# Designing a nanobody against a phage head-tail connector protein

The target was a phage gp6-like head-tail connector protein from Clostridium.

Target sequence: MNNILEDLKLKLNITWEDQDELLNHIINSSKEYLNYIAGRSIDYTMPFNKSILLECCRYDYNNARELFEINFNRELIALQIKNLVTEVNYDIK

Starting nanobody, numbered sequentially along the chain: QVQLVESGGALVQPGGSLRLSCAASGFTVSRLNMRWYRQAPGKEREWVAGMTAFAGYTSYEDSVKGRFTISRDDARNTVYLQMNSLKPEDTAVYYCNVYRYGSYWGQGTQVTVSS

In silico complex, binder last:
Amino acid sequence: MNNILEDLKLKLNITWEDQDELLNHIINSSKEYLNYIAGRSIDYTMPFNKSILLECCRYDYNNARELFEINFNRELIALQIKNLVTEVNYDIK
Amino acid sequence: QVQLVESGGALVQPGGSLRLSCAASGFTVSRLNMRWYRQAPGKEREWVAGMTAFAGYTSYEDSVKGRFTISRDDARNTVYLQMNSLKPEDTAVYYCNVYRYGSYWGQGTQVTVSS
């Protein structure tokens, strides 16, 4: 199983396991933020969604979350529009 | 506490028009994506129209394009669905929807299009 934690560690050049708890927290908070922006729970196995999640995590890890919204504004708008057309069966927390 | 209250549903004849309202409380309608759904008898609830937060880009299900218009009034914290050229197949309970750490739905408003 290819997972987001391993991809994030590769993106950040982290090889040790002692930061896994922190990185998982960042991943979860970033997913919550992006779901909020998109207005739905989204599928992070899709390449576009995964790419933006990893960038959001990278910015958060580097204490630069406020710059993420500025630098990725266009991608966040695309995420919103893409997710307006969503089937109703997502009664998910 | 997020609440959504739909209103404006009525019995109308084919070709008629109707405007639905969704009064929101607990959040500002311009800051979250807002959606309309409908559910006809014996069918699953389906998406009808949506509007993005802030810039307010709109999108519509194909069968309502050109007939329905979603809009919002930030001063009244209310979202509208203007429905023109109504057809019997538009008969449904209409719901507004917002996502804020989970989905919130109103109680719905019945629209019936019948001769």

Every structure and outcome here was predicted by computer, and nothing was measured in a laboratory.

## Leu32Asp/Gly102Gln

The first design paired Leu32Asp in the binder's CDR1 with Gly102Gln in CDR3, and predicted binding was essentially unchanged. Neither it nor the starting nanobody could be placed reliably on the target, leaving no contacts to interpret. The starting sequence remained the incumbent, the best design so far.

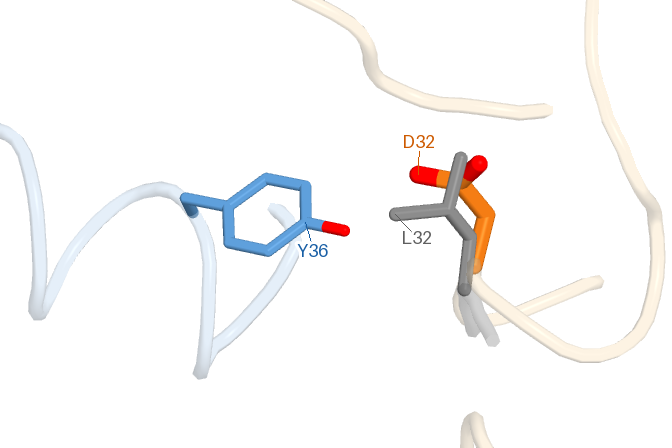
Leu32Asp near target Tyr36, with the old side chain gray, the new one orange and target residues blue. Dashes in these pictures mark polar contacts in a single prediction; the text follows the consensus of the predictions, so the two can differ.

## Thr52Glu

With Thr52Glu in CDR2, the nanobody was predicted to bind worse. The replacement added length and negative charge, but the binding geometry was uncertain both before and after, so contacts could not explain the loss. Threonine stayed.

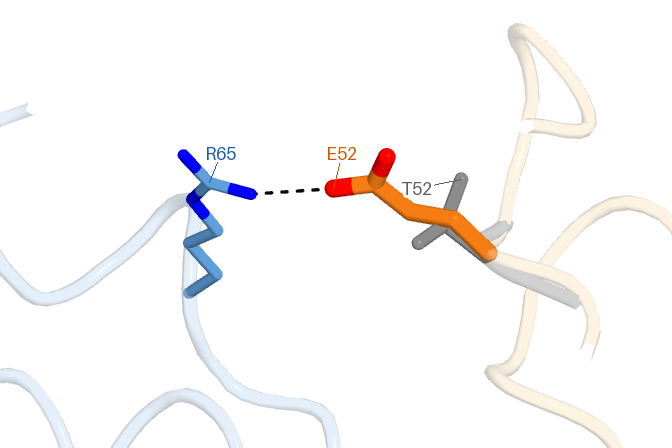
Thr52Glu near target Arg65, with the old binder laid onto the new pose.

## Leu32Phe

Leu32Phe improved the modelled interface and became the incumbent. The nanobody now settled into a defined position, with its new CDR1 ring against Tyr36 on a target helix. An aromatic face probably offered that tyrosine a broader partner than leucine could.

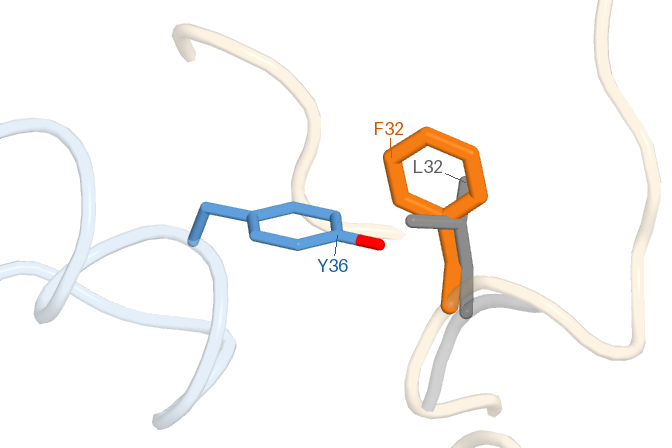
Leu32Phe beside target Tyr36.

## Asn33Ser/Ser103Asn

Together, Asn33Ser in CDR1 and Ser103Asn in CDR3 were predicted to strengthen binding, and both were carried forward. Asn33 had hydrogen-bonded to the target's Gln80 and the backbone of Ile37 and Ala38, whereas serine only grazed this area. Asn103 brushed target Asp91, where serine had made no lasting contact. Elsewhere, binder Arg35 gained contact with target Leu84, and binder Trp105 left target Ile92. These changes did not readily explain the gain, and neither replacement could be credited alone.

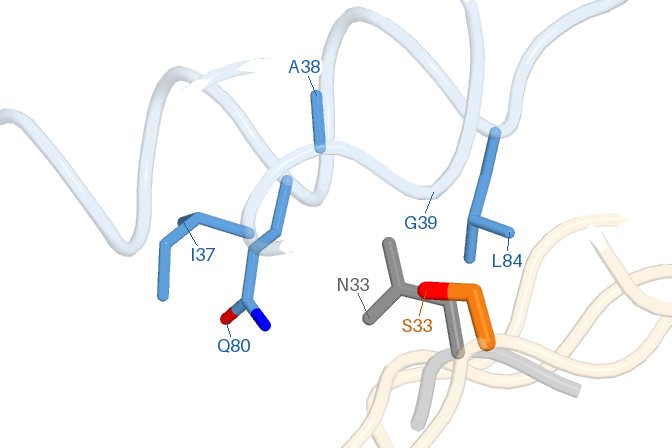
Asn33Ser among target Ile37, Ala38, Gly39, Gln80 and Leu84.

## Ala53Gly/Asn103Lys

Ala53Gly in CDR2, combined with Asn103Lys in CDR3, was predicted to stabilize the complex, giving a new incumbent. Alanine had only skimmed target Gln80, but glycine formed a backbone hydrogen bond to it. Lys103 lay against target Asp91 and Ile92.

The surrounding interface shifted too. Binder Arg31 traded a backbone hydrogen bond to target Tyr36 for one to Gln80 and gained a salt bridge with Glu69. Binder Phe32 reached target Ile37, while binder Arg35 and Trp47 lost contacts with Leu84. Removing a methyl group may have let CDR2 sit closer, although the two replacements were not separated.

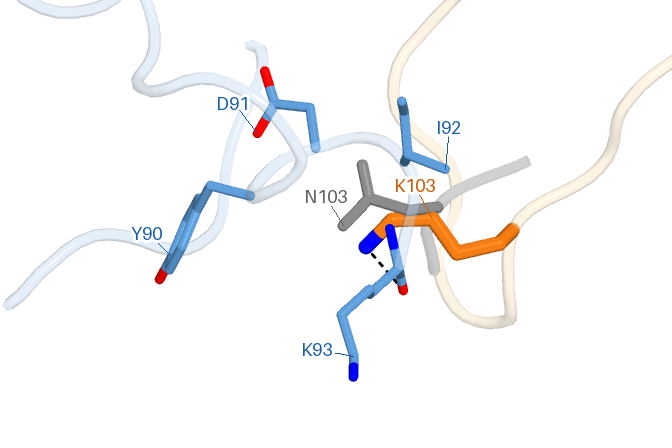
Asn103Lys near target Tyr90, Asp91, Ile92 and Lys93.

## Ser33Val

The modelled interface improved with Ser33Val, which joined the incumbent. Serine had made only glancing contacts, whereas valine rested against target Gly39 and Gln80, and binder Ser59 gained contact with target Leu84. A compact, branched, nonpolar side chain seemed to fill this space better.

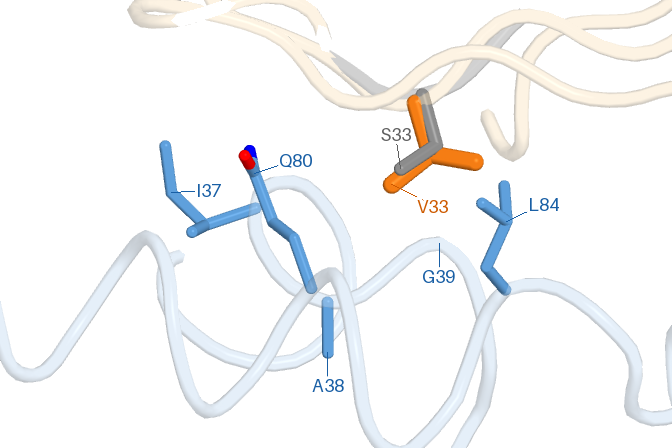
Ser33Val among target Ile37, Ala38, Gly39, Gln80 and Leu84.

## Met51Tyr

Met51Tyr in CDR2 left predicted binding about the same. Both side chains merely brushed target Leu84, and a new backbone hydrogen bond from binder Phe54 to target Gln80 brought no evident benefit. The incumbent kept methionine.

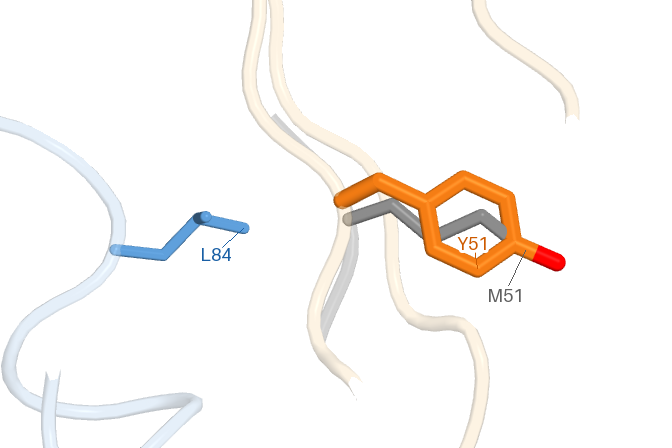
Met51Tyr near target Leu84.

## Tyr101Ala

The design carrying Tyr101Ala in CDR3 was predicted to bind better and took over as incumbent. Tyrosine had lightly touched the target's Glu32 and Tyr36, and alanine made no persistent contact. Perhaps a bulky, little-used ring had hindered the loop, but the contacts did not establish a reason.

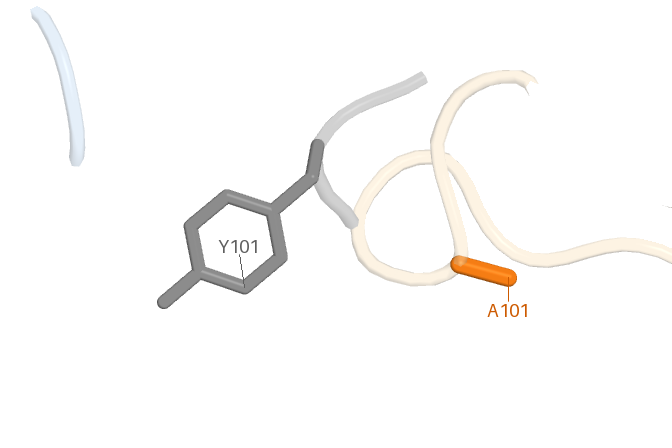
Tyr101Ala, with the old binder laid onto the new pose and no target residue close enough to draw.

## Tyr99Phe

Tyr99Phe, also in CDR3, made no appreciable difference to the modelled interface and was not adopted. Either ring lay against the target's Asn35, Tyr36, Gly39 and Arg40, suggesting that the hydroxyl was dispensable. Binder Arg35 and Trp47 lost contacts along the target loop from Leu84 to Thr86, without an apparent net cost.

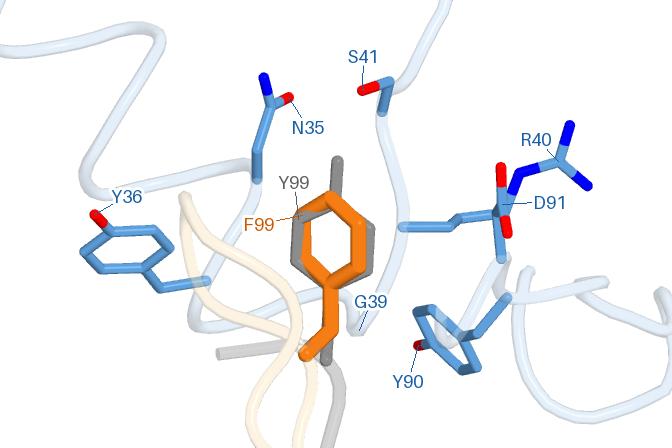
Tyr99Phe beside target Asn35, Tyr36, Gly39 and Arg40.

## Gly53His

Gly53His was predicted to weaken binding greatly, so glycine stayed. Histidine contacted target Tyr36 and Ile37 and hydrogen-bonded to Gln80, but its neighbors paid a price. Binder Arg31 lost its Glu69 salt bridge and switched its backbone bond from Gln80 back to Tyr36, while binder Phe32 left Ile37. The added ring probably displaced CDR1, a reminder that new contacts can cost more than they bring.

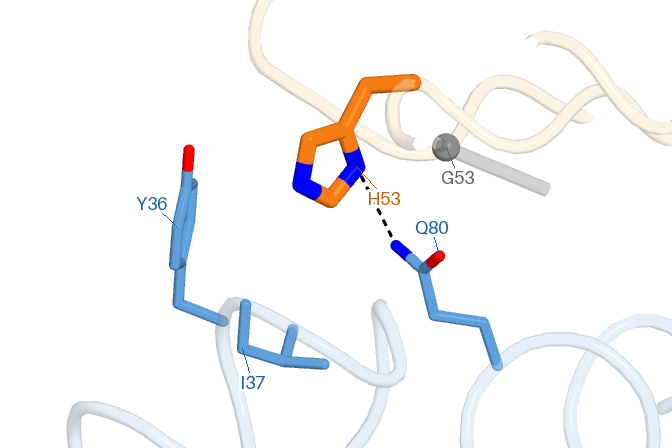
Gly53His beside target Tyr36, Ile37 and Gln80.

## Phe32Met

With Phe32Met, the modelled interface deteriorated sharply. Methionine still reached target Tyr36 but missed Ile37, and binder Tyr99 also lost contact with Tyr36. Considering the earlier leucine as well, hydrophobicity alone appeared insufficient here, and a flat, rigid ring seemed to matter. Phenylalanine was retained.

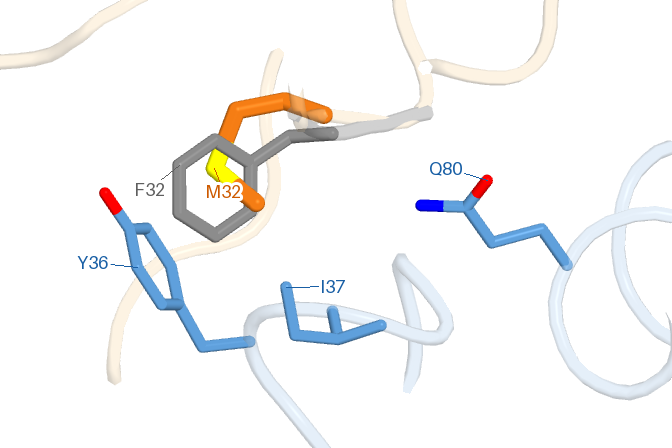
Phe32Met beside target Tyr36, Ile37 and Gln80.

## Thr52Ser

Predicted binding held roughly steady with Thr52Ser. Threonine had touched target Gln80, Ile81 and Leu84. Serine kept only Gln80 and made a backbone hydrogen bond to it, while binder Gly53 lost its own. Either small hydroxyl-bearing residue seemed acceptable, and the incumbent stood.

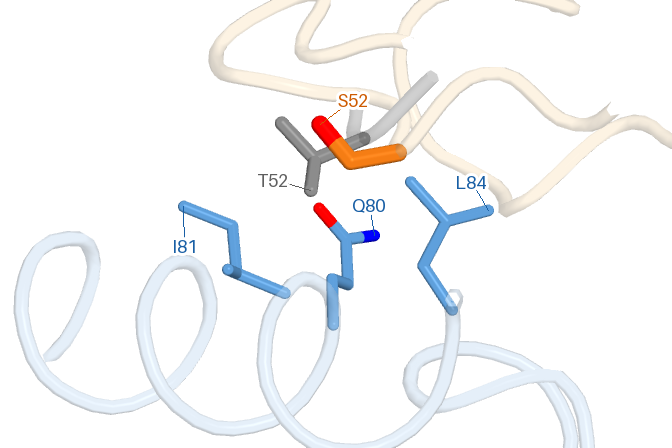
Thr52Ser beside target Gln80, Ile81 and Leu84.

## Arg35Leu

Arg35Leu in CDR1 was predicted to destabilize the complex severely and was discarded. Arginine had hydrogen-bonded to the backbone of target Gly39, Asn83 and Leu84 and lain against Gly39 and Thr86. Leucine's side chain cannot donate hydrogen bonds, which may be why the nanobody no longer had a dependable placement.

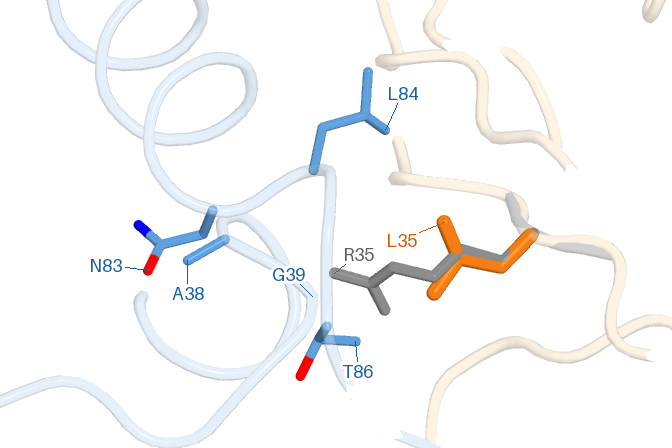
Arg35Leu laid onto the earlier design's pose, near target Gly39, Asn83, Leu84 and Thr86.

## Val33Phe

The Val33Phe design was predicted to bind far worse. Valine had fitted against target Gly39 and Gln80, but with phenylalanine no convincing arrangement of the complex emerged. A site that had accommodated asparagine, serine and valine was probably too tight for the ring. Valine stayed.

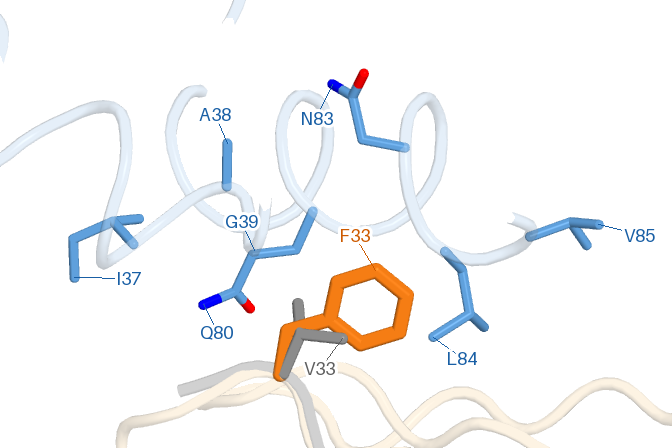
Val33Phe laid onto the earlier design's pose, among target Ile37, Ala38, Gly39, Gln80 and Leu84.

## Arg35His

Arg35His made the modelled interface deteriorate and was set aside. Arginine's bonds to the target backbone gave way to faint contacts with Leu84 and Glu87, and binder Trp47 lost target Val85. Histidine can donate hydrogen bonds, but it probably lacked the reach needed here.

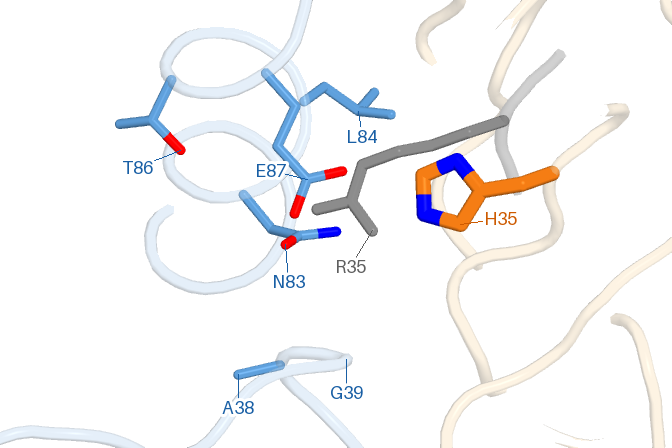
Arg35His near target Gly39, Asn83, Leu84, Thr86 and Glu87.

## Arg31His

Predicted binding weakened with Arg31His in CDR1. The backbone hydrogen bond to target Gln80 survived, but the salt bridge with Glu69 became an ordinary hydrogen bond, and binder Phe54 lost contact with that glutamate. A shorter, mostly neutral side chain was presumably a poorer partner for the carboxylate. The incumbent kept arginine.

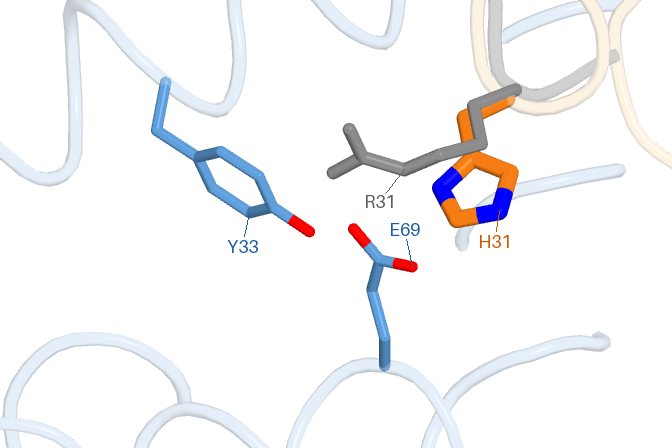
Arg31His near target Tyr33 and Glu69.

## Tyr57Glu/Asn97Thr

Combining Tyr57Glu in CDR2 with Asn97Thr in CDR3 had little effect on predicted binding, and neither was kept. Tyrosine had rested against target Ile81 and Leu84, while glutamate retained only Ile81. Position 97 made no sustained target contact in either design, so both sites appeared fairly tolerant.

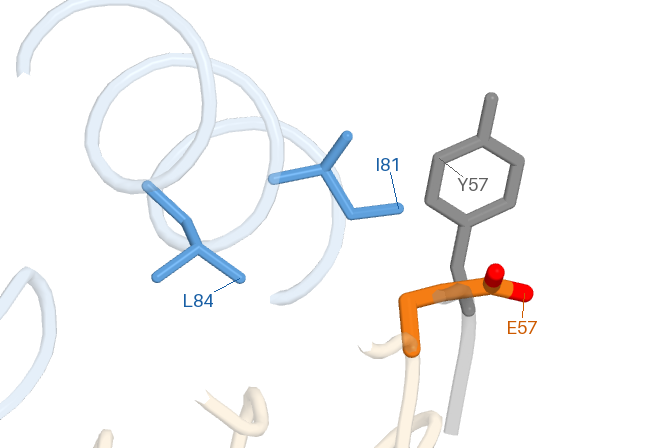
Tyr57Glu beside target Ile81 and Leu84.

## Arg31Val/Arg35Gln

Arg31Val/Arg35Gln was predicted to weaken binding drastically, leaving the incumbent in place. Val31 kept the backbone bond to target Gln80 but could not form the Glu69 salt bridge. Gln35 touched target Leu84 without reproducing arginine's hydrogen bonds. Binder Trp47 and Phe54 also lost target Val85 and Glu69, respectively. Both replacements plausibly contributed, in unknown proportions.

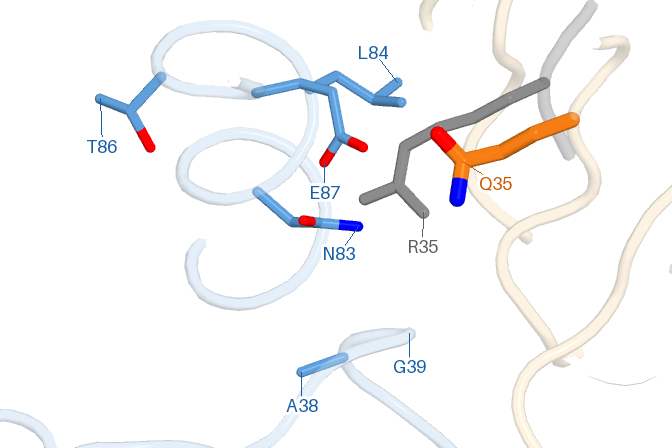
Arg35Gln near target Gly39, Asn83, Leu84 and Thr86.

## Arg35Leu/Arg100His

The modelled interface deteriorated badly with Arg35Leu/Arg100His, and the pair was rejected. Arg35 had bonded to the target backbone and CDR3's Arg100 had leaned against target Tyr36, but this design could not be positioned with confidence. Arg35Leu alone had done similar damage, so little could be concluded about Arg100His.

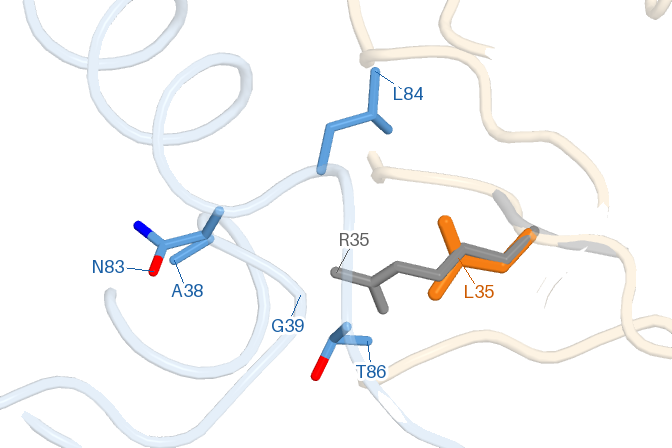
Arg35Leu laid onto the earlier design's pose, near target Gly39, Asn83, Leu84 and Thr86.

## The final design

The best design overall was the incumbent established by Tyr101Ala, which differed from the start by Leu32Phe/Asn33Val/Ala53Gly/Tyr101Ala/Ser103Lys. It was predicted to bind far better than the starting nanobody, with a confidently modelled interface.

Final sequence: QVQLVESGGALVQPGGSLRLSCAASGFTVSRFVMRWYRQAPGKEREWVAGMTGFAGYTSYEDSVKGRFTISRDDARNTVYLQMNSLKPEDTAVYYCNVYRAGKYWGQGTQVTVSS

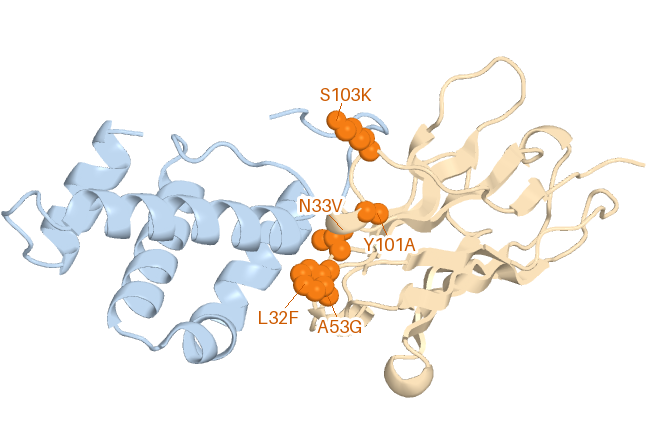
The whole final complex, with the target pale blue, the binder pale orange and side chains that differ from the start as orange spheres.

## What this target wants from a binder

The predictions favored an interface carried largely by CDR1. They preferred arginine at binder position 31 to pair with target Glu69, and phenylalanine at 32 to cover target Tyr36 and Ile37. Position 33 did best with a compact valine against target Gly39 and Gln80. Position 35 called for arginine, long enough to donate hydrogen bonds to the backbone of target Gly39, Asn83 and Leu84.

In CDR2, the models favored glycine at 53 and accepted threonine or serine at 52, both beside target Gln80. In CDR3, either tyrosine or phenylalanine served at 99, and alanine was preferred to tyrosine at 101. Binder positions 51, 57 and 97 tolerated the replacements tried, while the value of Lys103 was never isolated.

The predictions argued against bulky rings at binder positions 33 and 53, giving up the aromatic ring at 32, and replacing the arginine at either 31 or 35.